User: How does this nanobody sit on its target, the probable septum site-determining protein MinC from Clostridium perfringens?

Target: MRDDRIFIKGNKLGINAIINMDKFGNFDEMLDSLVEKLSRGKKFYKGATLTVTTDLKYINERQISKLKDVLFDEILIKDCIFEERLEKQSSVFSGVYEGRTKFVRKTVRSGQCLNYAGNLIIIGDVNNGGEVRAHGNVIVLGDLKGKVFAGDNGNENAIIAAYSLEPELISISGKITISPDDFEKTGYPEVARLNENNIIVEPYLPDKYSY

Starting design: QVQLVETGGGLVQPGGSLRLSCTASGFTFSSYSMRWVRQAPGKGLEWLSGIRGSDGKKTYADSVKGRFTISRDNAKNTLYLQMNSLQPDDTAVYFCAAVYVQYYGDIPYSIWTTYWGQGTQVTVSS

This is the structural model for those sequences.
Amino acid sequence: MRDDRIFIKGNKLGINAIINMDKFGNFDEMLDSLVEKLSRGKKFYKGATLTVTTDLKYINERQISKLKDVLFDEILIKDCIFEERLEKQSSVFSGVYEGRTKFVRKTVRSGQCLNYAGNLIIIGDVNNGGEVRAHGNVIVLGDLKGKVFAGDNGNENAIIAAYSLEPELISISGKITISPDDFEKTGYPEVARLNENNIIVEPYLPDKYSY
Amino acid sequence: QVQLVETGGGLVQPGGSLRLSCTASGFTFSSYSMRWVRQAPGKGLEWLSGIRGSDGKKTYADSVKGRFTISRDNAKNTLYLQMNSLQPDDTAVYFCAAVYVQYYGDIPYSIWTTYWGQGTQVTVSS
Repeated sequence: MRDDRIFIKGNKLGINAIINMDKFGNFDEMLDSLVEKLSRGKKFYKGATLTVTTDLKYINERQISKLKDVLFDEILIKDCIFEERLEKQSSVFSGVYEGRTKFVRKTVRSGQCLNYAGNLIIIGDVNNGGEVRAHGNVIVLGDLKGKVFAGDNGNENAIIAAYSLEPELISISGKITISPDDFEKTGYPEVARLNENNIIVEPYLPDKYSY
Repeated sequence: QVQLVETGGGLVQPGGSLRLSCTASGFTFSSYSMRWVRQAPGKGLEWLSGIRGSDGKKTYADSVKGRFTISRDNAKNTLYLQMNSLQPDDTAVYFCAAVYVQYYGDIPYSIWTTYWGQGTQVTVSS
């Protein structure tokens, strides 16, 4: 049976269990499913810190304590961090529709800086230490590992896209985020866009993975 | 409530040293990757250094490599930046930042969250 009620995802910050409480009849049913799912990879989770991302309105302090105790006893999870599961943002990503576009066929290397008062399409990589600035969108047909500033004139609709999005730092319209330490490569290009105070990173075709 | 507070800034002569501290509260400090970033007068943000939460690996920008040392004390929820051989162009507001990624289970997208401190001023001047 497909189990889409609990997703286990890993990154170099730790392991994240994303739990939709609406799919369970009660807390104990959820906990049993979580334990079963984690038990299948017990040797990989032993001693780890687990982030539990779920609907905290359905979980009281006693249940949190029970979950921590059970996971420590059964799986040897070192610690649990509880986070609120954010509502999926319904996104029509928009990018900047107007303005000149410059195509640059090269790799931006450490110490190099490209700056353009329009959209930039880079056919190449942006290496660590490389910097790219644009008033509009920045599209990297390659690995983005350096710094990219899109919408640098204040345009909040600008996007950043890359074949592999692994930046040191990205900025959209002056809202800056620093890349997480490590990514699990997804095998598909990703798009970063601004939504209020947050940068959302999603597949180039977000609906391709949700039905 | 997540809070990051930088301290240890001040006036220092060229060639001098300072140690910045960033005390964290409102989250599990040991699980978060930490960064130092600065903004010089009239300039944009410059990433300086990072330390990974998972294994403590340290990284440095070329501009500060060999002069600055990042470290953390998880027992005190405190991030440090030891700055040596300071020069006038190191004058800036120095920020610490905590970095985390949230994933949504039904849709394969993530939110990249960076929490920022208020910053501490470092001035290198005769």

Reply: All structures and binding effects here are computed, not measured. Numbering runs sequentially along each chain.

In the binder's CDR3 loop, Ser110 and Trp112 form backbone hydrogen bonds with target strand residues Val201 and Ile199, while the tryptophan ring lies in a largely hydrophobic patch. Binder Arg35 and Arg52 form salt bridges with target Asp181 and Asp182, and framework residues Leu45 and Trp116 rest on target Ile176.

User: What do R35Y and A97L do?

Reply: Arg35 in CDR1 pairs with target Asp181, and Ala97 in CDR3 grazes target Ile178. Predicted binding is unchanged, so the starting design remains the incumbent. Tyr35 hydrogen-bonds to Asp181 and Leu97 reaches target Ile176, perhaps offsetting the lost salt bridge.

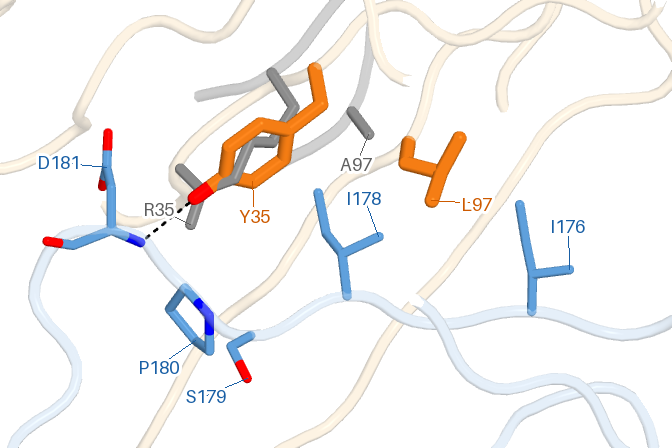
R35Y and A97L, with old side chains in gray, new ones in orange, and target residues including Ile176 and Asp181 in blue. In every panel, a dashed line is a polar contact in that particular model; a bond that most other predictions lack is treated as absent in the text.

User: What about V99W, V101L, Y104M and W112H?

Reply: In CDR3, Val99 and Val101 touch target Ile178 and Pro180, Tyr104 brushes target Lys9, and Trp112 fills the hydrophobic patch. Predicted affinity decreases sharply, and no reliable pose emerges. Polar histidine may suit that patch poorly, though any of the four mutations could contribute.

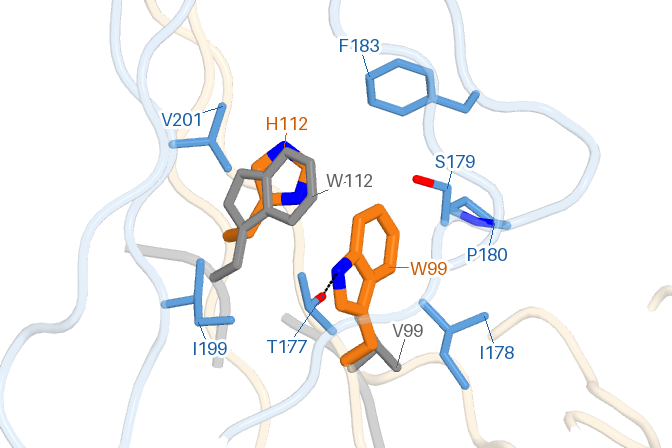
W112H and V99W, with target Ile178, Pro180 and Val201.

User: And R52K with Y100T?

Reply: Arg52 in CDR2 pairs with target Asp182, while Tyr100 scarcely reaches target Leu13. The pair is predicted to be neutral. Lys52 keeps the salt bridge in a shifted pose, suggesting that either positive side chain can serve here.

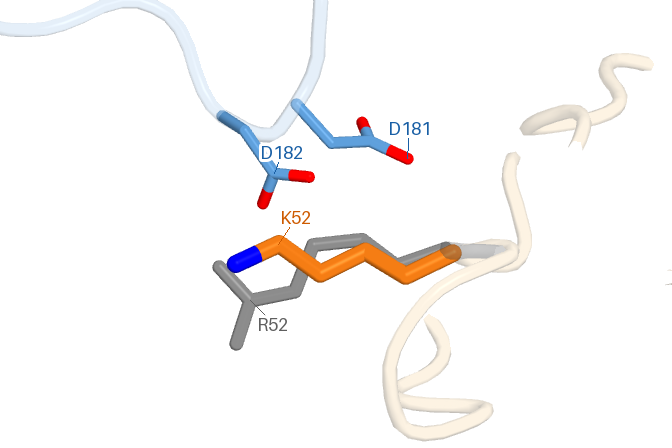
R52K beside target Asp181 and Asp182, with the old binder overlaid on the new pose.

User: What happens with Y100G, V101A, D106G and I107G?

Reply: Of these CDR3 residues, only Val101 makes a firm contact, with target Pro180. Predicted affinity holds steady. Ala101 retains that contact and Gly106 gains a backbone hydrogen bond with target Tyr211, so the removed side chains may contribute little in this design.

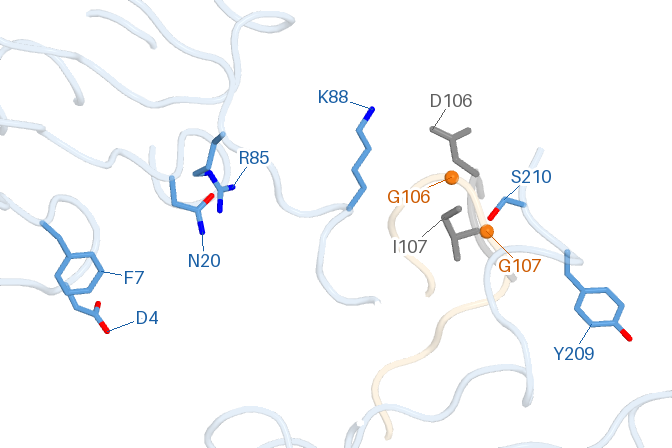
D106G and I107G, with target Asp4, Phe7, Tyr209 and Ser210.

User: How do V99M and P108W fare?

Reply: Val99 rests on target Ile178, and Pro108 skims target Tyr188, Glu202 and Pro203. The predicted effect is neutral. The pose moves, Met99 adds target Pro180, and Trp108 meets target Lys9 and Ile18, but the extra packing brings no evident advantage.

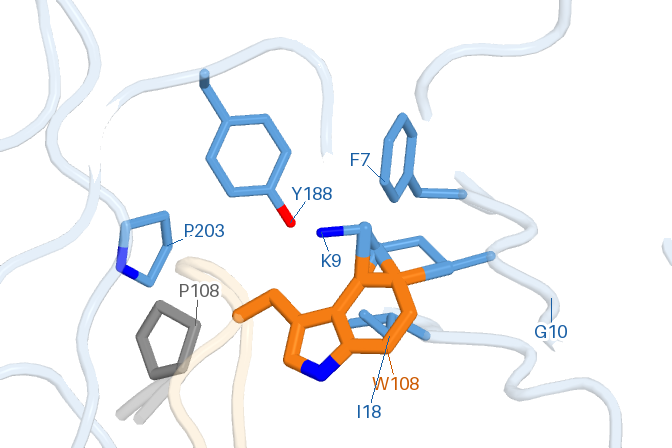
P108W near target Lys9 and Ile18, with the old binder overlaid on the new pose.

User: What about I107S, P108G and Y109T?

Reply: Ile107 has no stable partner, Pro108 makes only glancing contacts, and Tyr109 lies against target Glu202 and Pro203. Predicted affinity increases, and this design becomes the incumbent. Thr109 keeps Glu202, while the other two touch the target only lightly. The contacts do not explain the gain, though smaller residues might ease the loop's fit beside the target strand.

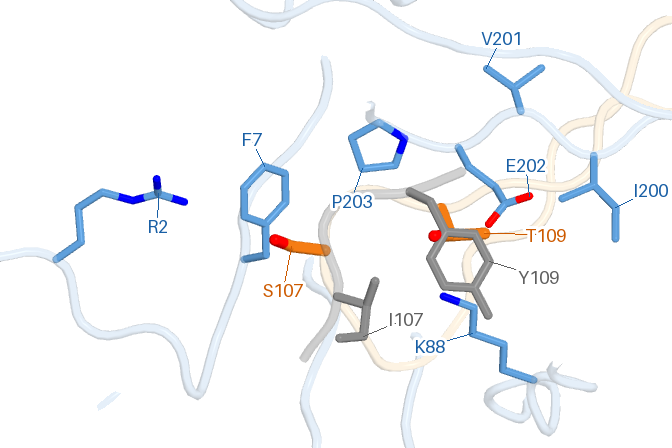
Y109T and I107S, with target Arg2, Glu202 and Pro203.

User: From there, what do G105P, S107Y and T109Y do?

Reply: Gly105 brushes target Ile18 and Arg85, Ser107 grazes target Arg2, and Thr109 touches Glu202. Predicted binding stays about the same. Pro105 reaches target Lys9, and the tyrosines hydrogen-bond to target Arg85 and Leu86. Losses elsewhere, including binder Arg35 against target Ile178, may cancel these gains.

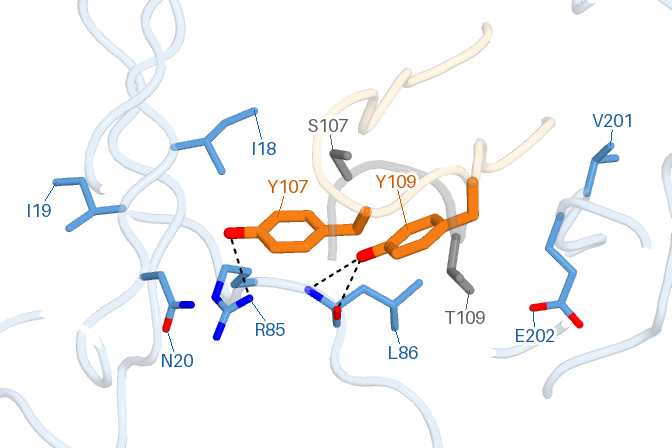
T109Y and S107Y, with target Arg85, Leu86 and Glu202.

User: And S54R, S110V and W112M?

Reply: Ser54 in CDR2 hydrogen-bonds to target Asp182, while Ser110 and Trp112 hold the target strand. The combination is predicted to be neutral. Arg54 forms a salt bridge with target Glu184, both backbone bonds to the strand survive, and Met112 contacts target Phe183 and Val201. Methionine may be hydrophobic enough to stand in for tryptophan, although the other mutations could be compensating.

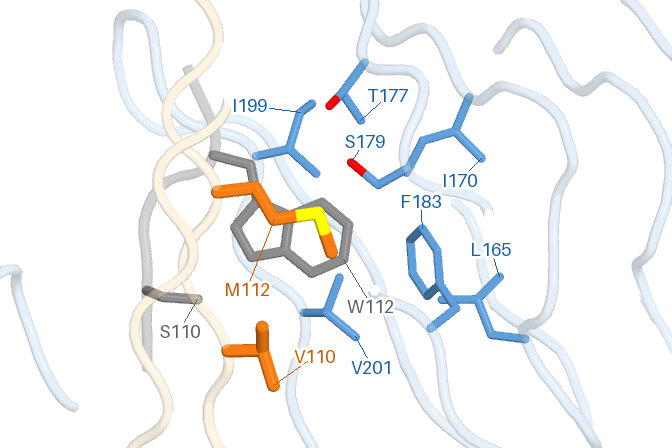
W112M and S110V, with target Phe183, Ile199 and Val201.

User: What comes of Y104F and D106E?

Reply: Tyr104 lies along target Leu86, Glu87 and Lys88, and Asp106 forms a salt bridge with that lysine. Predicted binding is improved, making this the incumbent. The pose shifts and neither new residue has a lasting target contact, so the contacts leave the improvement unexplained.

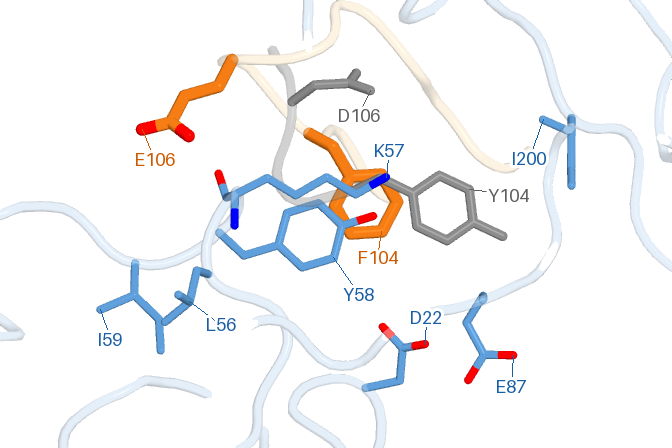
D106E and Y104F, with target Lys57, Tyr58 and Glu87.

User: How about R52K, E106G, S107G and S110T?

Reply: Arg52 touches target Asp181 and Asp182, Glu106 is free, Ser107 grazes target Pro203, and Ser110 bonds to target Val201. The predicted effect is negative. Lys52 engages Asp181 and Thr110 keeps the backbone bond, but the shifted pose separates binder Trp116 from target Ile176 and binder Thr113 from target Asn198, which may account for some of the loss.

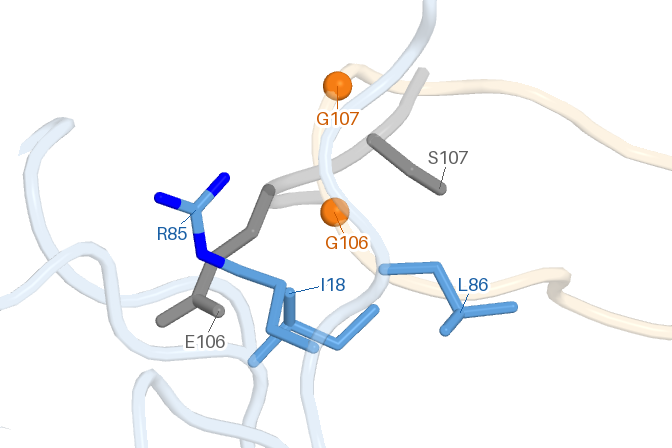
E106G and S107G near target Ile18, Arg85 and Leu86, with the old binder overlaid on the new pose.

User: What if R35Y and A97L come with Y103L?

Reply: Arg35 bonds to target Ser179 and Asp181, Ala97 skims target Ile178, and Tyr103 brushes the target loop around Phe183. Predicted binding is reduced. Tyr35 and Leu97 both lie on Ile178 and Leu103 meets Phe183, but this time the tyrosine has no hydrogen bond to Asp181. That may matter, although Y103L and the changed background prevent a clean comparison.

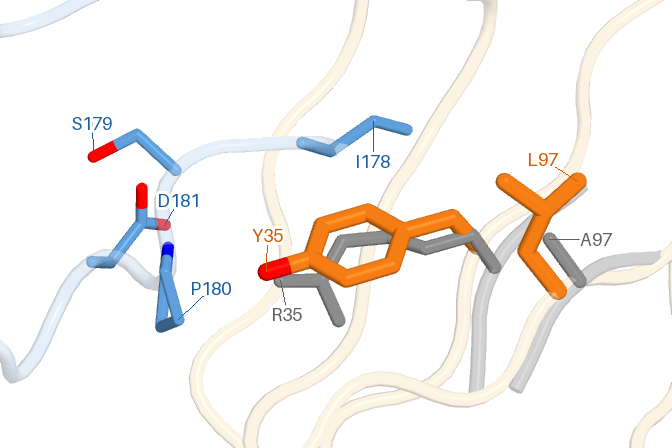
R35Y and A97L, with target Ile178, Ser179 and Asp181.

User: And E106G and S107G on their own?

Reply: Glu106 has no steady partner, and Ser107 only brushes target Pro203. Predicted affinity decreases, although the contacts stay as they were. Extending a run of glycines may make the loop costlier to order. Glycines at both positions are tolerated in the earlier design that still has binder Pro108, so any such penalty seems to depend on context.

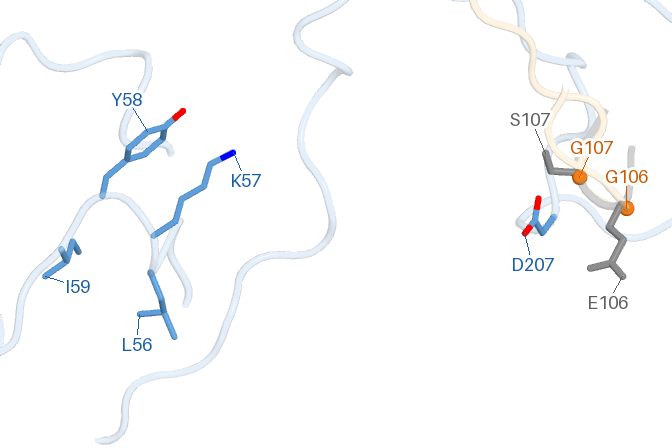
E106G and S107G, with target Lys57, Tyr58 and Asp207.

User: What do V101N, T109H, S110Y and W112T do?

Reply: Val101, Thr109 and Ser110 contact target Pro180, Glu202 and Val201 respectively, and Trp112 occupies the hydrophobic patch. The set is predicted to be strongly deleterious, with no dependable pose. Threonine is probably too small and polar to replace the ring, but its effect is not isolated.

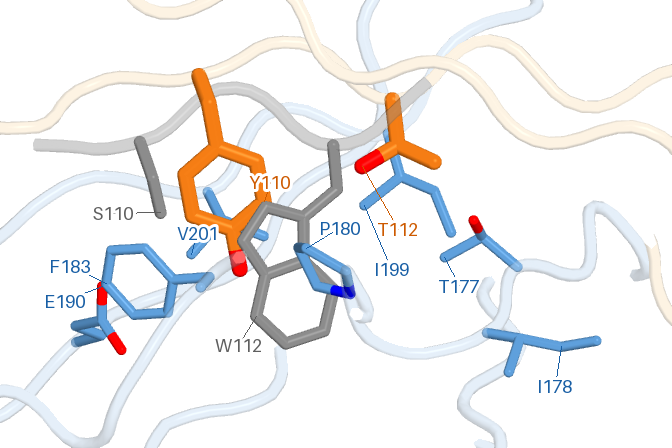
W112T and S110Y, with target Phe183, Ile199 and Val201.

User: What about S31D, Y32F, Y100R and G105P?

Reply: None of these CDR1 and CDR3 positions touches the target consistently in the incumbent. Predicted affinity increases slightly, and this design takes over. Pro105 meets target Phe44, the other three remain free, and the shifted pose brings binder Val101 and Ser110 against target Phe183. Proline may steady the loop, though it also appears in an earlier neutral design and cannot take sole credit.

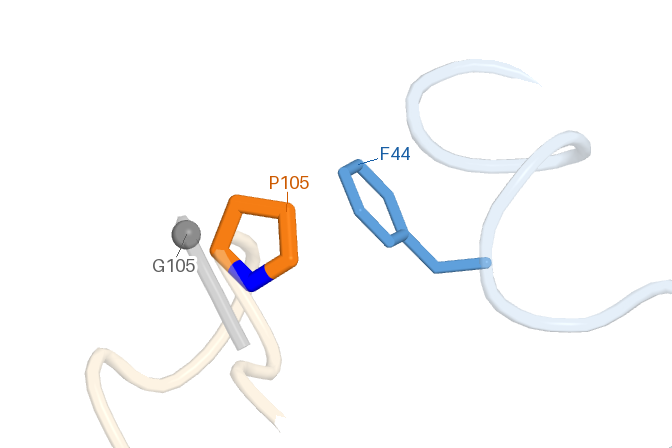
G105P beside target Phe44, with the old binder overlaid on the new pose.

User: How do V101A and G108P fare?

Reply: Val101 sits against target Pro180 and Phe183, while Gly108 skims target Tyr188, Val201 and Pro203. Predicted binding is unchanged. Pro108 settles against target Pro203, Tyr209 and Tyr211 while Ala101 loses Phe183, plausibly an even trade.

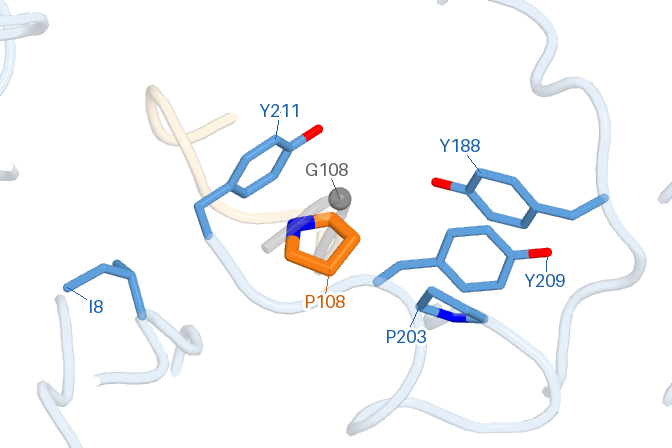
G108P, with target Pro203, Tyr209 and Tyr211.

User: And R52H, F104D, E106W and W112S?

Reply: Arg52 touches the target's aspartate pair, Phe104 now meets target Gly10 and Ile15, Glu106 contacts target Tyr45 and Tyr211, and Trp112 fills its patch. The predicted effect is strongly negative, and no pose can be trusted. Replacing two aromatic rings with small polar groups probably removes important packing, though the other mutations may share the blame.

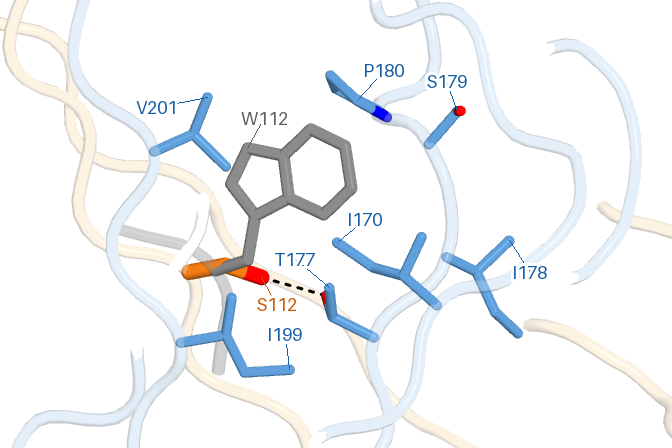
W112S, with target Ile170, Pro180 and Val201.

User: What happens with R52Y, F104H, T109F and I111Y?

Reply: Arg52 and Phe104 have those same partners, Thr109 touches target Glu202, and Ile111 lies against target Asn11, Asn198 and Ile200. Predicted binding is greatly reduced. Tyr52 and Tyr111 hydrogen-bond to target Asp181 and Asn198, and Phe109 adds target Lys88, but His104 has no stable contact. Binder Val99 and Val101 also lose target Pro180 and Phe183 respectively, so the added rings may push the binder into a poorer fit.

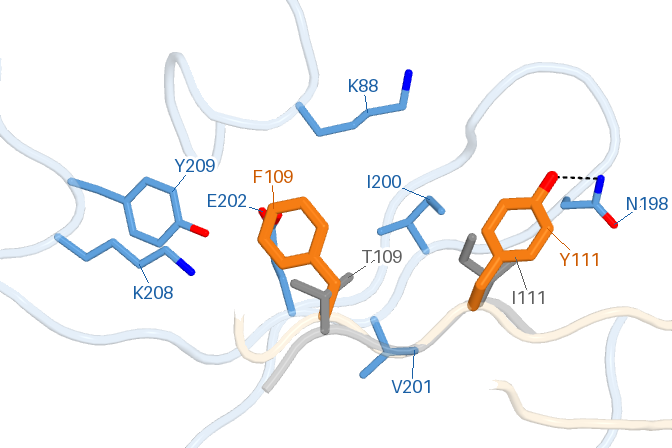
T109F and I111Y, with target Lys88, Asn198, Ile200 and Glu202.

User: Which design is best overall?

Reply: It is the incumbent carrying S31D, Y32F, Y100R, Y104F, G105P, D106E, I107S, P108G and Y109T. Its predicted binding is greatly improved over the start, with moderate confidence in the modelled interface.

Final design: QVQLVETGGGLVQPGGSLRLSCTASGFTFSDFSMRWVRQAPGKGLEWLSGIRGSDGKKTYADSVKGRFTISRDNAKNTLYLQMNSLQPDDTAVYFCAAVRVQYFPESGTSIWTTYWGQGTQVTVSS

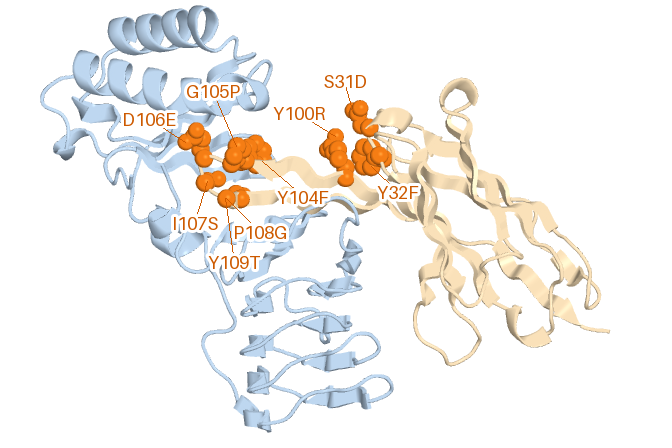
The final complex, with the target in pale blue, the binder in pale orange and side chains that differ from the start as orange spheres.

User: So what does this target want from a binder?

Reply: The predictions favor a CDR3 whose backbone at positions 110 and 112 pairs with target Val201 and Ile199, with a large hydrophobic side chain at 112. Tryptophan packs broadly there, and methionine is tolerated in one combination. Binder Arg35 and Arg52 complement target Asp181 and Asp182, though some replacements are tolerated, while hydrophobic Leu45 and Trp116 cover the target surface around Ile176.

Across binder positions 104 to 109, the predictions favor phenylalanine, proline and glutamate followed by small residues, as combinations rather than individually established choices. They disfavor glycines at both 106 and 107 in an already glycine-rich loop, designs with a small or polar residue at 112, and the set that puts aromatic rings at 52, 109 and 111 alongside histidine at 104. Extra contacts alone are a poor guide to predicted affinity.